Substitutions in a nanobody against Staphylococcus aureus hypoxanthine-guanine phosphoribosyltransferase

The target is hypoxanthine-guanine phosphoribosyltransferase from Staphylococcus aureus: MHNDLKEVLLTEEDIQNICKELGAQLTKDYQGKPLVCVGILKGSAMFMSDLIKRIDTHLSIDFMDVSSYHGGTESTGEVQIIKDLGSSIENKDVLIIEDILETGTTLKSITELLQSRKVNSLEIVTLLDKPNRRKADIEAKYVGKKIPDEFVVGYGLDYRELYRNLPYIGTLKPEVYSN

Starting nanobody, numbered sequentially along the chain: QVQLQESGGGLVQAGGSLRLSCAASGNTSGIFMMGWYRQAPGKERELVASIYGGILLAYADSVKGRFTISRDNAKNTVYLQMNSLKPEDTAVYYCAAQQPLKKLGPYLPETTDDYWGQGTQVTVSS

This is the structural model for those sequences.
Amino acid sequence: MHNDLKEVLLTEEDIQNICKELGAQLTKDYQGKPLVCVGILKGSAMFMSDLIKRIDTHLSIDFMDVSSYHGGTESTGEVQIIKDLGSSIENKDVLIIEDILETGTTLKSITELLQSRKVNSLEIVTLLDKPNRRKADIEAKYVGKKIPDEFVVGYGLDYRELYRNLPYIGTLKPEVYSN
Amino acid sequence: QVQLQESGGGLVQAGGSLRLSCAASGNTSGIFMMGWYRQAPGKERELVASIYGGILLAYADSVKGRFTISRDNAKNTVYLQMNSLKPEDTAVYYCAAQQPLKKLGPYLPETTDDYWGQGTQVTVSS
Repeated sequence: MHNDLKEVLLTEEDIQNICKELGAQLTKDYQGKPLVCVGILKGSAMFMSDLIKRIDTHLSIDFMDVSSYHGGTESTGEVQIIKDLGSSIENKDVLIIEDILETGTTLKSITELLQSRKVNSLEIVTLLDKPNRRKADIEAKYVGKKIPDEFVVGYGLDYRELYRNLPYIGTLKPEVYSN
Repeated sequence: QVQLQESGGGLVQAGGSLRLSCAASGNTSGIFMMGWYRQAPGKERELVASIYGGILLAYADSVKGRFTISRDNAKNTVYLQMNSLKPEDTAVYYCAAQQPLKKLGPYLPETTDDYWGQGTQVTVSS
């Protein structure tokens, strides 16, 4: 598992410091507001778990599960909602929590869906941002770290469902994902 | 501003299949959602399947695995492939579309412009 990595990009300590800094900012920005934190499964699970513990104001949590659609539909990159939110977000201040923002096409569609639900506000926090990969007109208000266009795994980020359990984020060697 | 043209409804035996089509015309720039709703007699209109942003697929639980929504990339057309049809699927099926929300940020949400087709009857006999 560790031999597949080119280098460690973010150590466990780096990630915890990012969560502390973002948590302090979010505490300030959402004080006294009806905050709902929405995690996009599976990749955001570890980041969301650590981040929400650093947001020192009342909040509730919810999840969406969205996955690639394999059932004979086109190669358009379509995704299906496997599980939608469990509770209404009407008149809530919604914060989407993502592990990584790359092209933004799926996240843009999710924001359109959630915005249609009469939210008070909608913002995005992402642990990692690859702005050079962006295709959709979308940005995260809160960014942990901007990174170059490298293939990353760990801390919930996967390659073929593997490596999610690494306590850090590293770059994957090209020969591992090219083959 | 947006017109929705539905086709493909009809009478079919239980276990059969139908394919519904919906073509959007007019001022289609900025449509972010297209999809299908249905309404059986004496029941409320319910979502069947939808596409947001051309990529995000949502299905009602009652149709998952039997119905497939798809889009023609060359046209503003969505399809609903309905397989393994049941008498409970009998309803008027409506095409729907929504045009854009305001930019993300601190602004309060604006109303969306919602468009509906006239509906097409689907009848599944036992």

All structures and effects described here come from computational predictions of the binding interface, not from measurement.

The variant S29D/G30N/P109Y/E110R is predicted to be neutral. In CDR3, position 109 trades contact with target V119 for target Q115, while the other substituted residues make no lasting contact before or after. Binder Y52 gains packing against target E112 and a hydrogen bond to target S116, without net benefit. The starting sequence remains the working design.

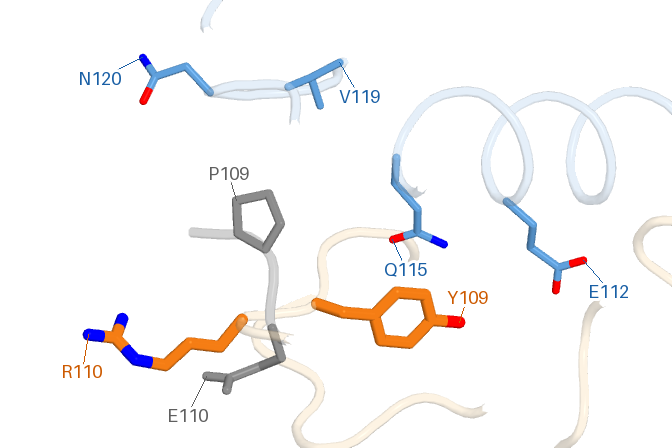
P109Y and E110R near target Q115 and V119, with old side chains gray, new ones orange and target residues blue. The close-ups each come from a single predicted structure, whose polar contacts are dashed; some don't hold up in repeat predictions, and the text doesn't count them.

I55R/L56F/P106V/L108N ranks far worse, and the nanobody cannot be placed reliably. In the working design, CDR2 residue I55 forms a backbone hydrogen bond with target V79 and rests against T105 and T106, while binder L56 sits among target I81, S109, I110 and L113. A charged arginine and a bulky ring may disturb this largely nonpolar fit.

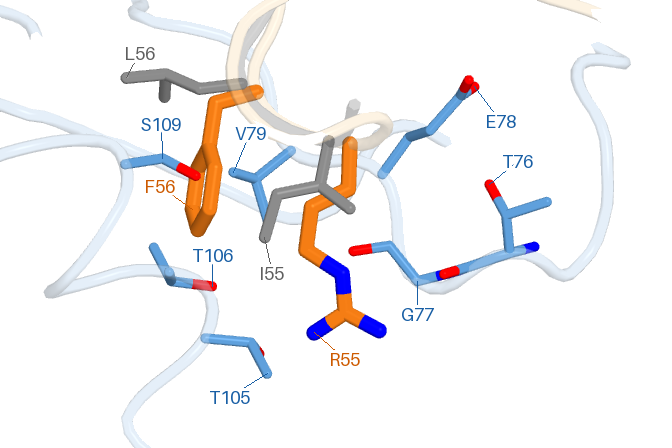
I55R and L56F, overlaid on the earlier pose, near target V79, T105 and T106.

F32S/Y52F/L56F/L101D is predicted to be strongly deleterious, leaving the binding mode uncertain. F32S removes a CDR1 ring that lies against target E112, and Y52F alters a residue touching target L113. L56F is shared with the previous variant, making it a suspect, though it is not isolated here.

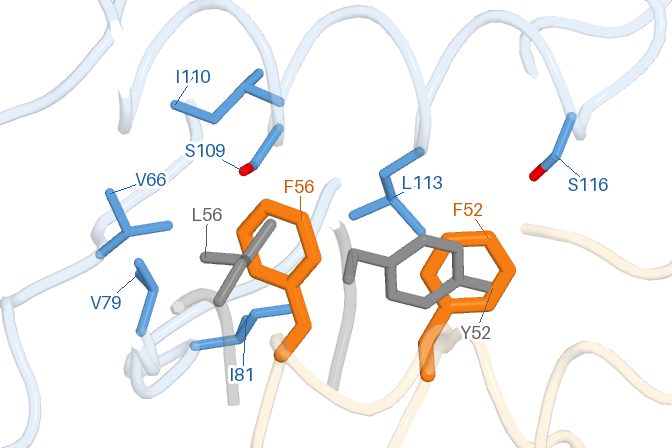
L56F and Y52F with target I81, I110, L113 and S116.

A58L/P100I/P109S/T111E ranks better and becomes the working design. In CDR2, A58 only grazes target I81, whereas the longer leucine packs against it, a plausible hydrophobic gain. In CDR3, I100 newly brushes target E112, S109 gives up target V119 for slight contact with Q115, and position 111 stays off the interface. The pose also shifts, with binder Y52 gaining packing against target S109 and E112 and a hydrogen bond to S116, so no single substitution can be credited.

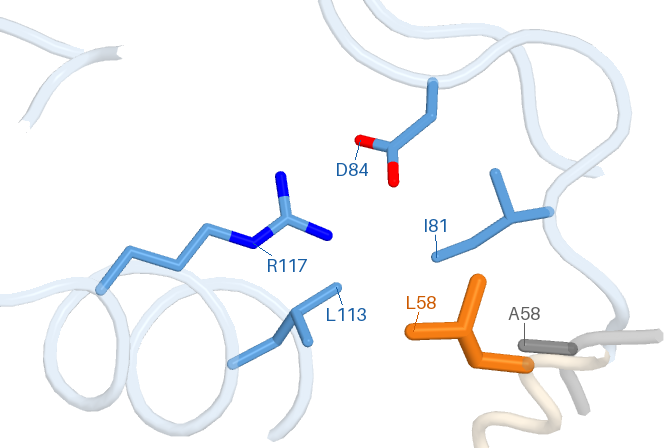
A58L with target I81, D84, L113 and R117.

Predicted affinity is much lower for G54S/I55Y/L56I/I100P, which yields no dependable model of the complex. Binder G54 and I100 contact the target only lightly, so the likelier causes are the larger ring at 55, beside target T105, and the altered branching at 56, where leucine now also reaches target V79.

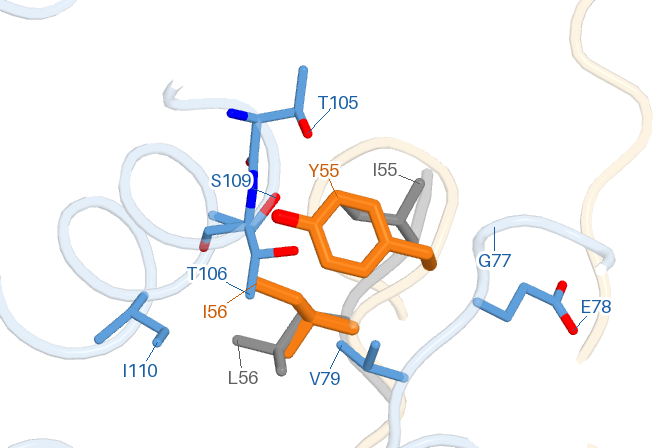
L56I and I55Y, overlaid on the earlier pose, near target V79, T105 and I110.

Q98K alone is predicted to be beneficial and is carried forward. At the base of CDR3, glutamine scarcely reaches target S116, while lysine lies against it, although binder Y52 loses its packing with target S109. No salt bridge appears, so the gain may reflect the reach of the longer side chain more than its charge.

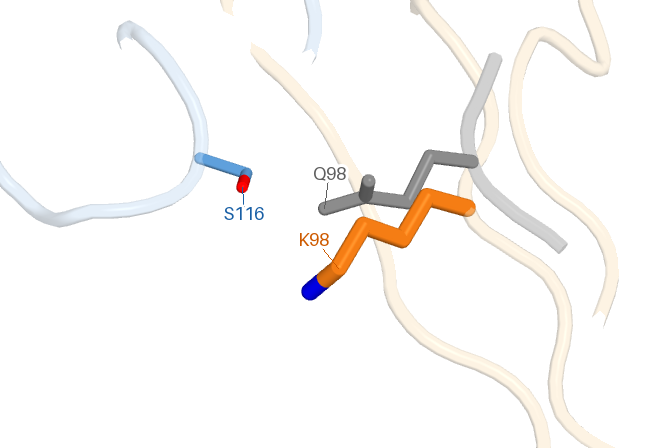
Q98K beside target S116.

Y107D underperforms in silico and is not kept. The CDR3 tyrosine lies against target E123 and K141, and aspartate replaces that contact with a negative charge close to E123. Repulsion between the carboxylates probably contributes, and new packing between binder L57 and target V79 does not compensate.

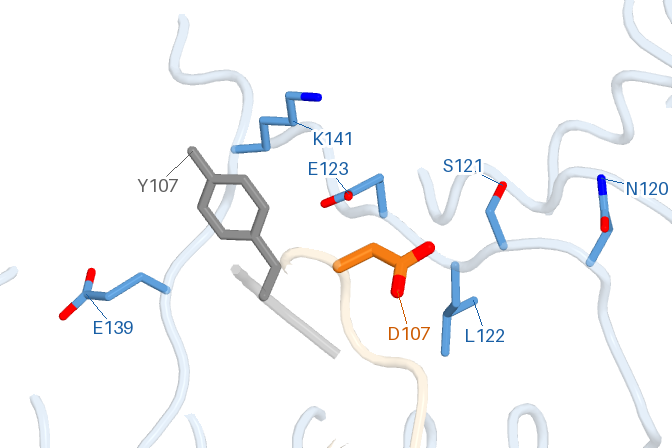
Y107D with target E123, E139 and K141.

F32I/L58W/K103F/Y107L is predicted to destabilize the complex greatly, and no credible pose emerges. K103F removes the charge needed for a CDR3 salt bridge to target D137, and L58W puts a much larger group beside target I81. The rings that meet target E112, E123 and K141 are also replaced, so the cause cannot be singled out.

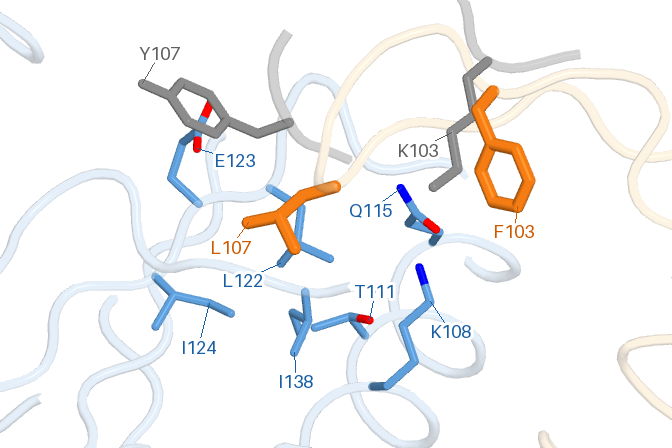
Y107L and K103F with target K108, E123 and I138.

G53L/I55A/L56V/Y59H ranks far below the working design, with its placement unresolved. Shortening binder residues 55 and 56 would withdraw nonpolar surface from the target helix around T105 to L113, while leucine at 53 adds bulk where glycine skims target S109 and E112. Histidine also replaces the tyrosine lying against target Q80.

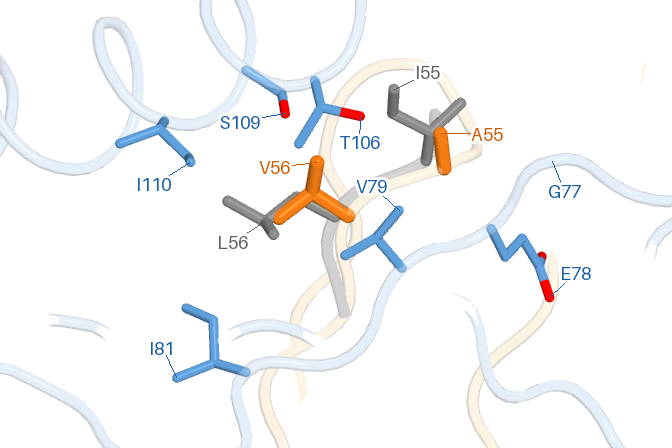
L56V and I55A, overlaid on the earlier pose, near target V79, I81 and I110.

Y52K/L57M/Y59D/Y107F also underperforms by a wide margin and gives no trustworthy pose. Binder Y52 covers target E112 and L113 and hydrogen-bonds to S116, a combination that a flexible lysine may not reproduce. Binder L57 pairs its backbone with target V79 and I81, and its side chain, like that of Y59, touches target Q80, so both sides of CDR2 change at once.

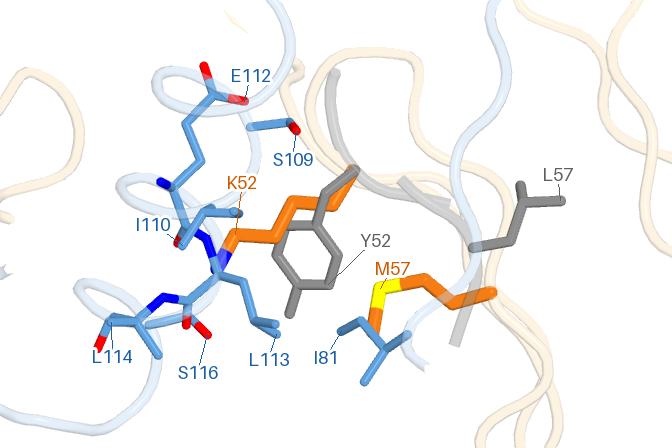
Y52K and L57M, overlaid on the earlier pose, near target I81, E112, L113 and S116.

For I51V/L57Y/L58K/Y107F, predicted affinity falls sharply and the docking is uncertain. L58K brings a charge to the hydrophobic contact with target I81, and L57Y enlarges the side chain next to target E78 and Q80. Either could unsettle the backbone pairing, though the milder changes at 51 and 107 cannot be excluded.

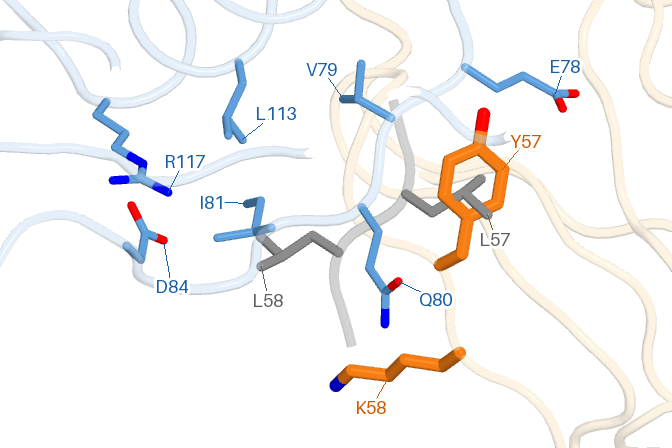
L57Y and L58K with target E78, V79, Q80 and I81.

F32Y/Y52H/L58V/L108H is predicted to be highly deleterious, with no reliable arrangement of the chains. Binder L108 nestles against target T111, L122 and I124, a mostly nonpolar patch that may suit histidine poorly. The smaller side chains at 52 and 58 could also loosen contact with target L113 and I81, and the ring beside target E112 gains a hydroxyl.

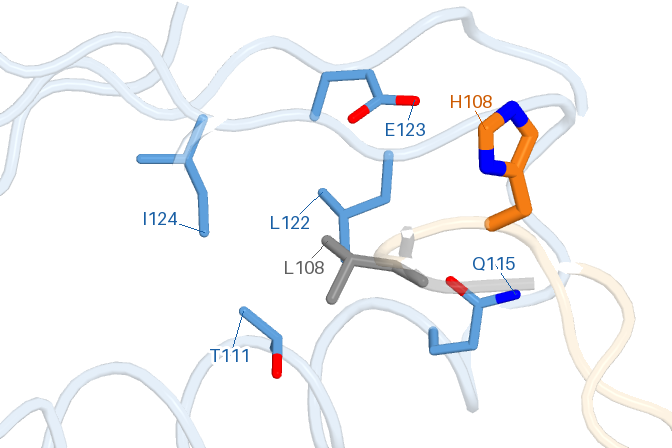
L108H, overlaid on the earlier pose, near target T111, L122 and I124.

L56F by itself ranks far worse and leaves the nanobody without a well-defined pose. Leucine fits between the target strand bearing V79 and I81 and the helix bearing S109, I110 and L113. Phenylalanine is also hydrophobic, so the penalty probably comes from its size and shape. This substitution could suffice to explain the earlier variants containing it.

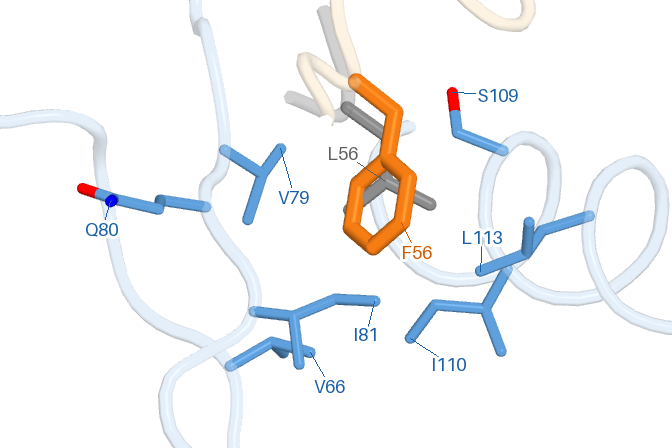
L56F among target V79, I81, S109, I110 and L113.

Y52R/L57W/Y107I/E110D is predicted to destabilize the complex severely, and its geometry is unresolved. Arginine replaces the ring over target L113, and tryptophan may crowd the strand pairing at binder position 57. In CDR3, Y107I removes the ring against target E123 and K141, and E110D shortens the side chain that forms a salt bridge with target K108.

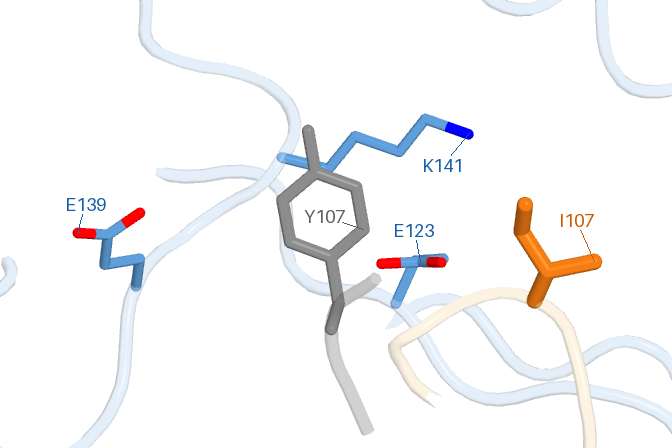
Y107I, overlaid on the earlier pose, near target E123, E139 and K141.

I51L/I55V/L56F/Y107G underperforms heavily, again without a dependable pose. Valine trims the side chain that meets target T105 and S109, and glycine removes the one against E123 and K141. Because L56F is so damaging alone, the result says little about the other substitutions.

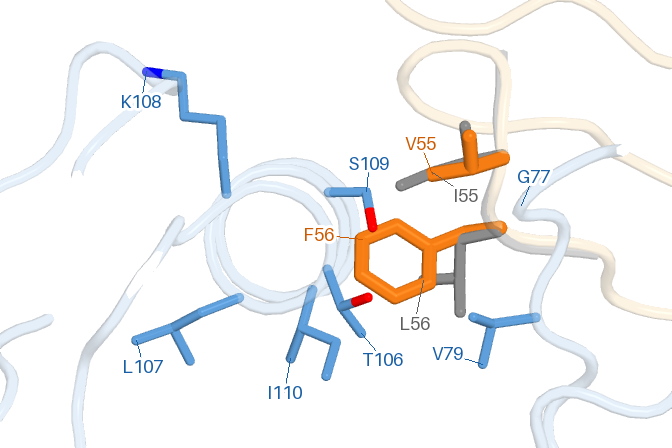
L56F and I55V, overlaid on the earlier pose, near target V79, S109 and I110.

F32D/Y52F/L56I/L57P has much lower predicted affinity and no settled binding mode. Proline at 57 lacks the amide hydrogen used in backbone pairing with the target strand. Y52F removes the hydroxyl available to target S116, F32D puts an acid near target E112, and L56I reshapes the hydrophobic core of the contact. Any of these could contribute.

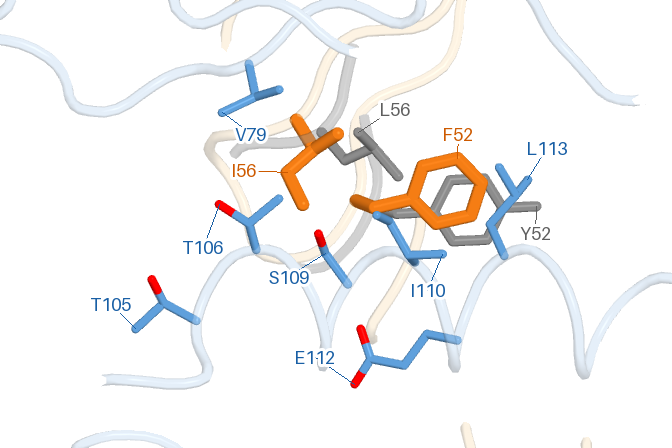
L56I and Y52F, overlaid on the earlier pose, near target I110, E112 and L113.

K103Y/Y107N/L108V/E110G outperforms the working design in silico and replaces it. Y103 exchanges the salt bridge to target D137 for packing against that residue and hydrogen bonds to it and target K108. N107 leaves target E123 and K141, bonding instead to the backbone of target E139 and, through its own backbone, to Q115. V108 leaves the patch around target L122 and only grazes Q115, and G110 gives up the salt bridge to target K108. Binder P106 now meets target I138 and E139, and Y52 packs against target S116, while L56 loses contact with target V79. The new hydrogen bonds and packing in CDR3 apparently outweigh the losses, but the individual contributions are not separated.

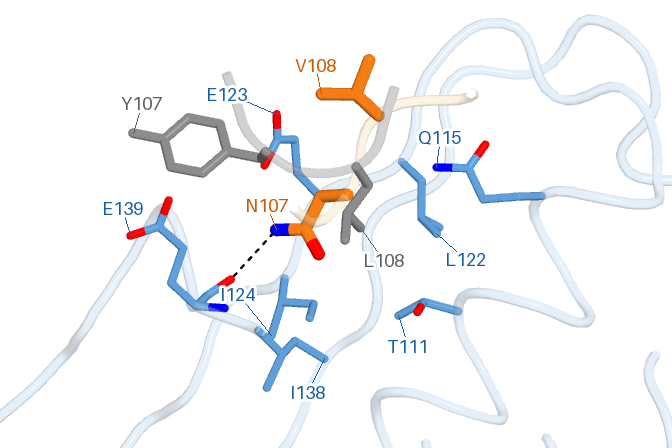
Y107N and L108V with target Q115, L122, E123, I138 and E139.

The best design overall carries A58L/Q98K/P100I/K103Y/Y107N/L108V/P109S/E110G/T111E. It ranks far better than the starting nanobody, and its interface is predicted with confidence.

Final sequence: QVQLQESGGGLVQAGGSLRLSCAASGNTSGIFMMGWYRQAPGKERELVASIYGGILLLYADSVKGRFTISRDNAKNTVYLQMNSLKPEDTAVYYCAAKQILKYLGPNVSGETDDYWGQGTQVTVSS

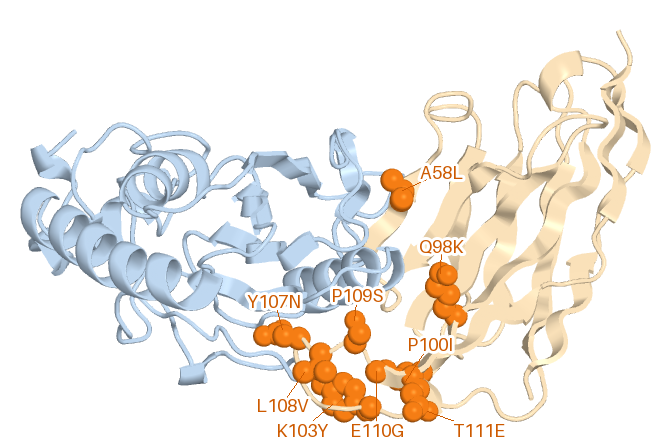
The final complex, with the target pale blue, the binder pale orange and side chains that differ from the start as orange spheres.

For this target, the predictions favor a CDR2 that pairs with the backbone of target V79 and I81 through I55 and L57, with leucine at 56 fitted against target I81, I110 and L113. The favored design surrounds this core with aromatic F32 against target E112, Y52 against L113 and S116, and Y59 against Q80, along with leucine at 58 covering target I81. Most of these preferences are inferred from combined substitutions.

CDR3 appears more adaptable. The predictions favor lysine at 98 against target S116 and, as a set, tyrosine at 103, asparagine at 107 and serine at 109, which hydrogen-bond to target K108, D137, E139 and Q115. The salt bridges from binder positions 103 and 110 can be traded for such contacts. The clearest things to avoid are phenylalanine at 56 and aspartate at 107, near target E123. Every variant that alters binder position 52, 55, 56 or 57 also ranks far worse, so the predictions favor leaving these residues intact.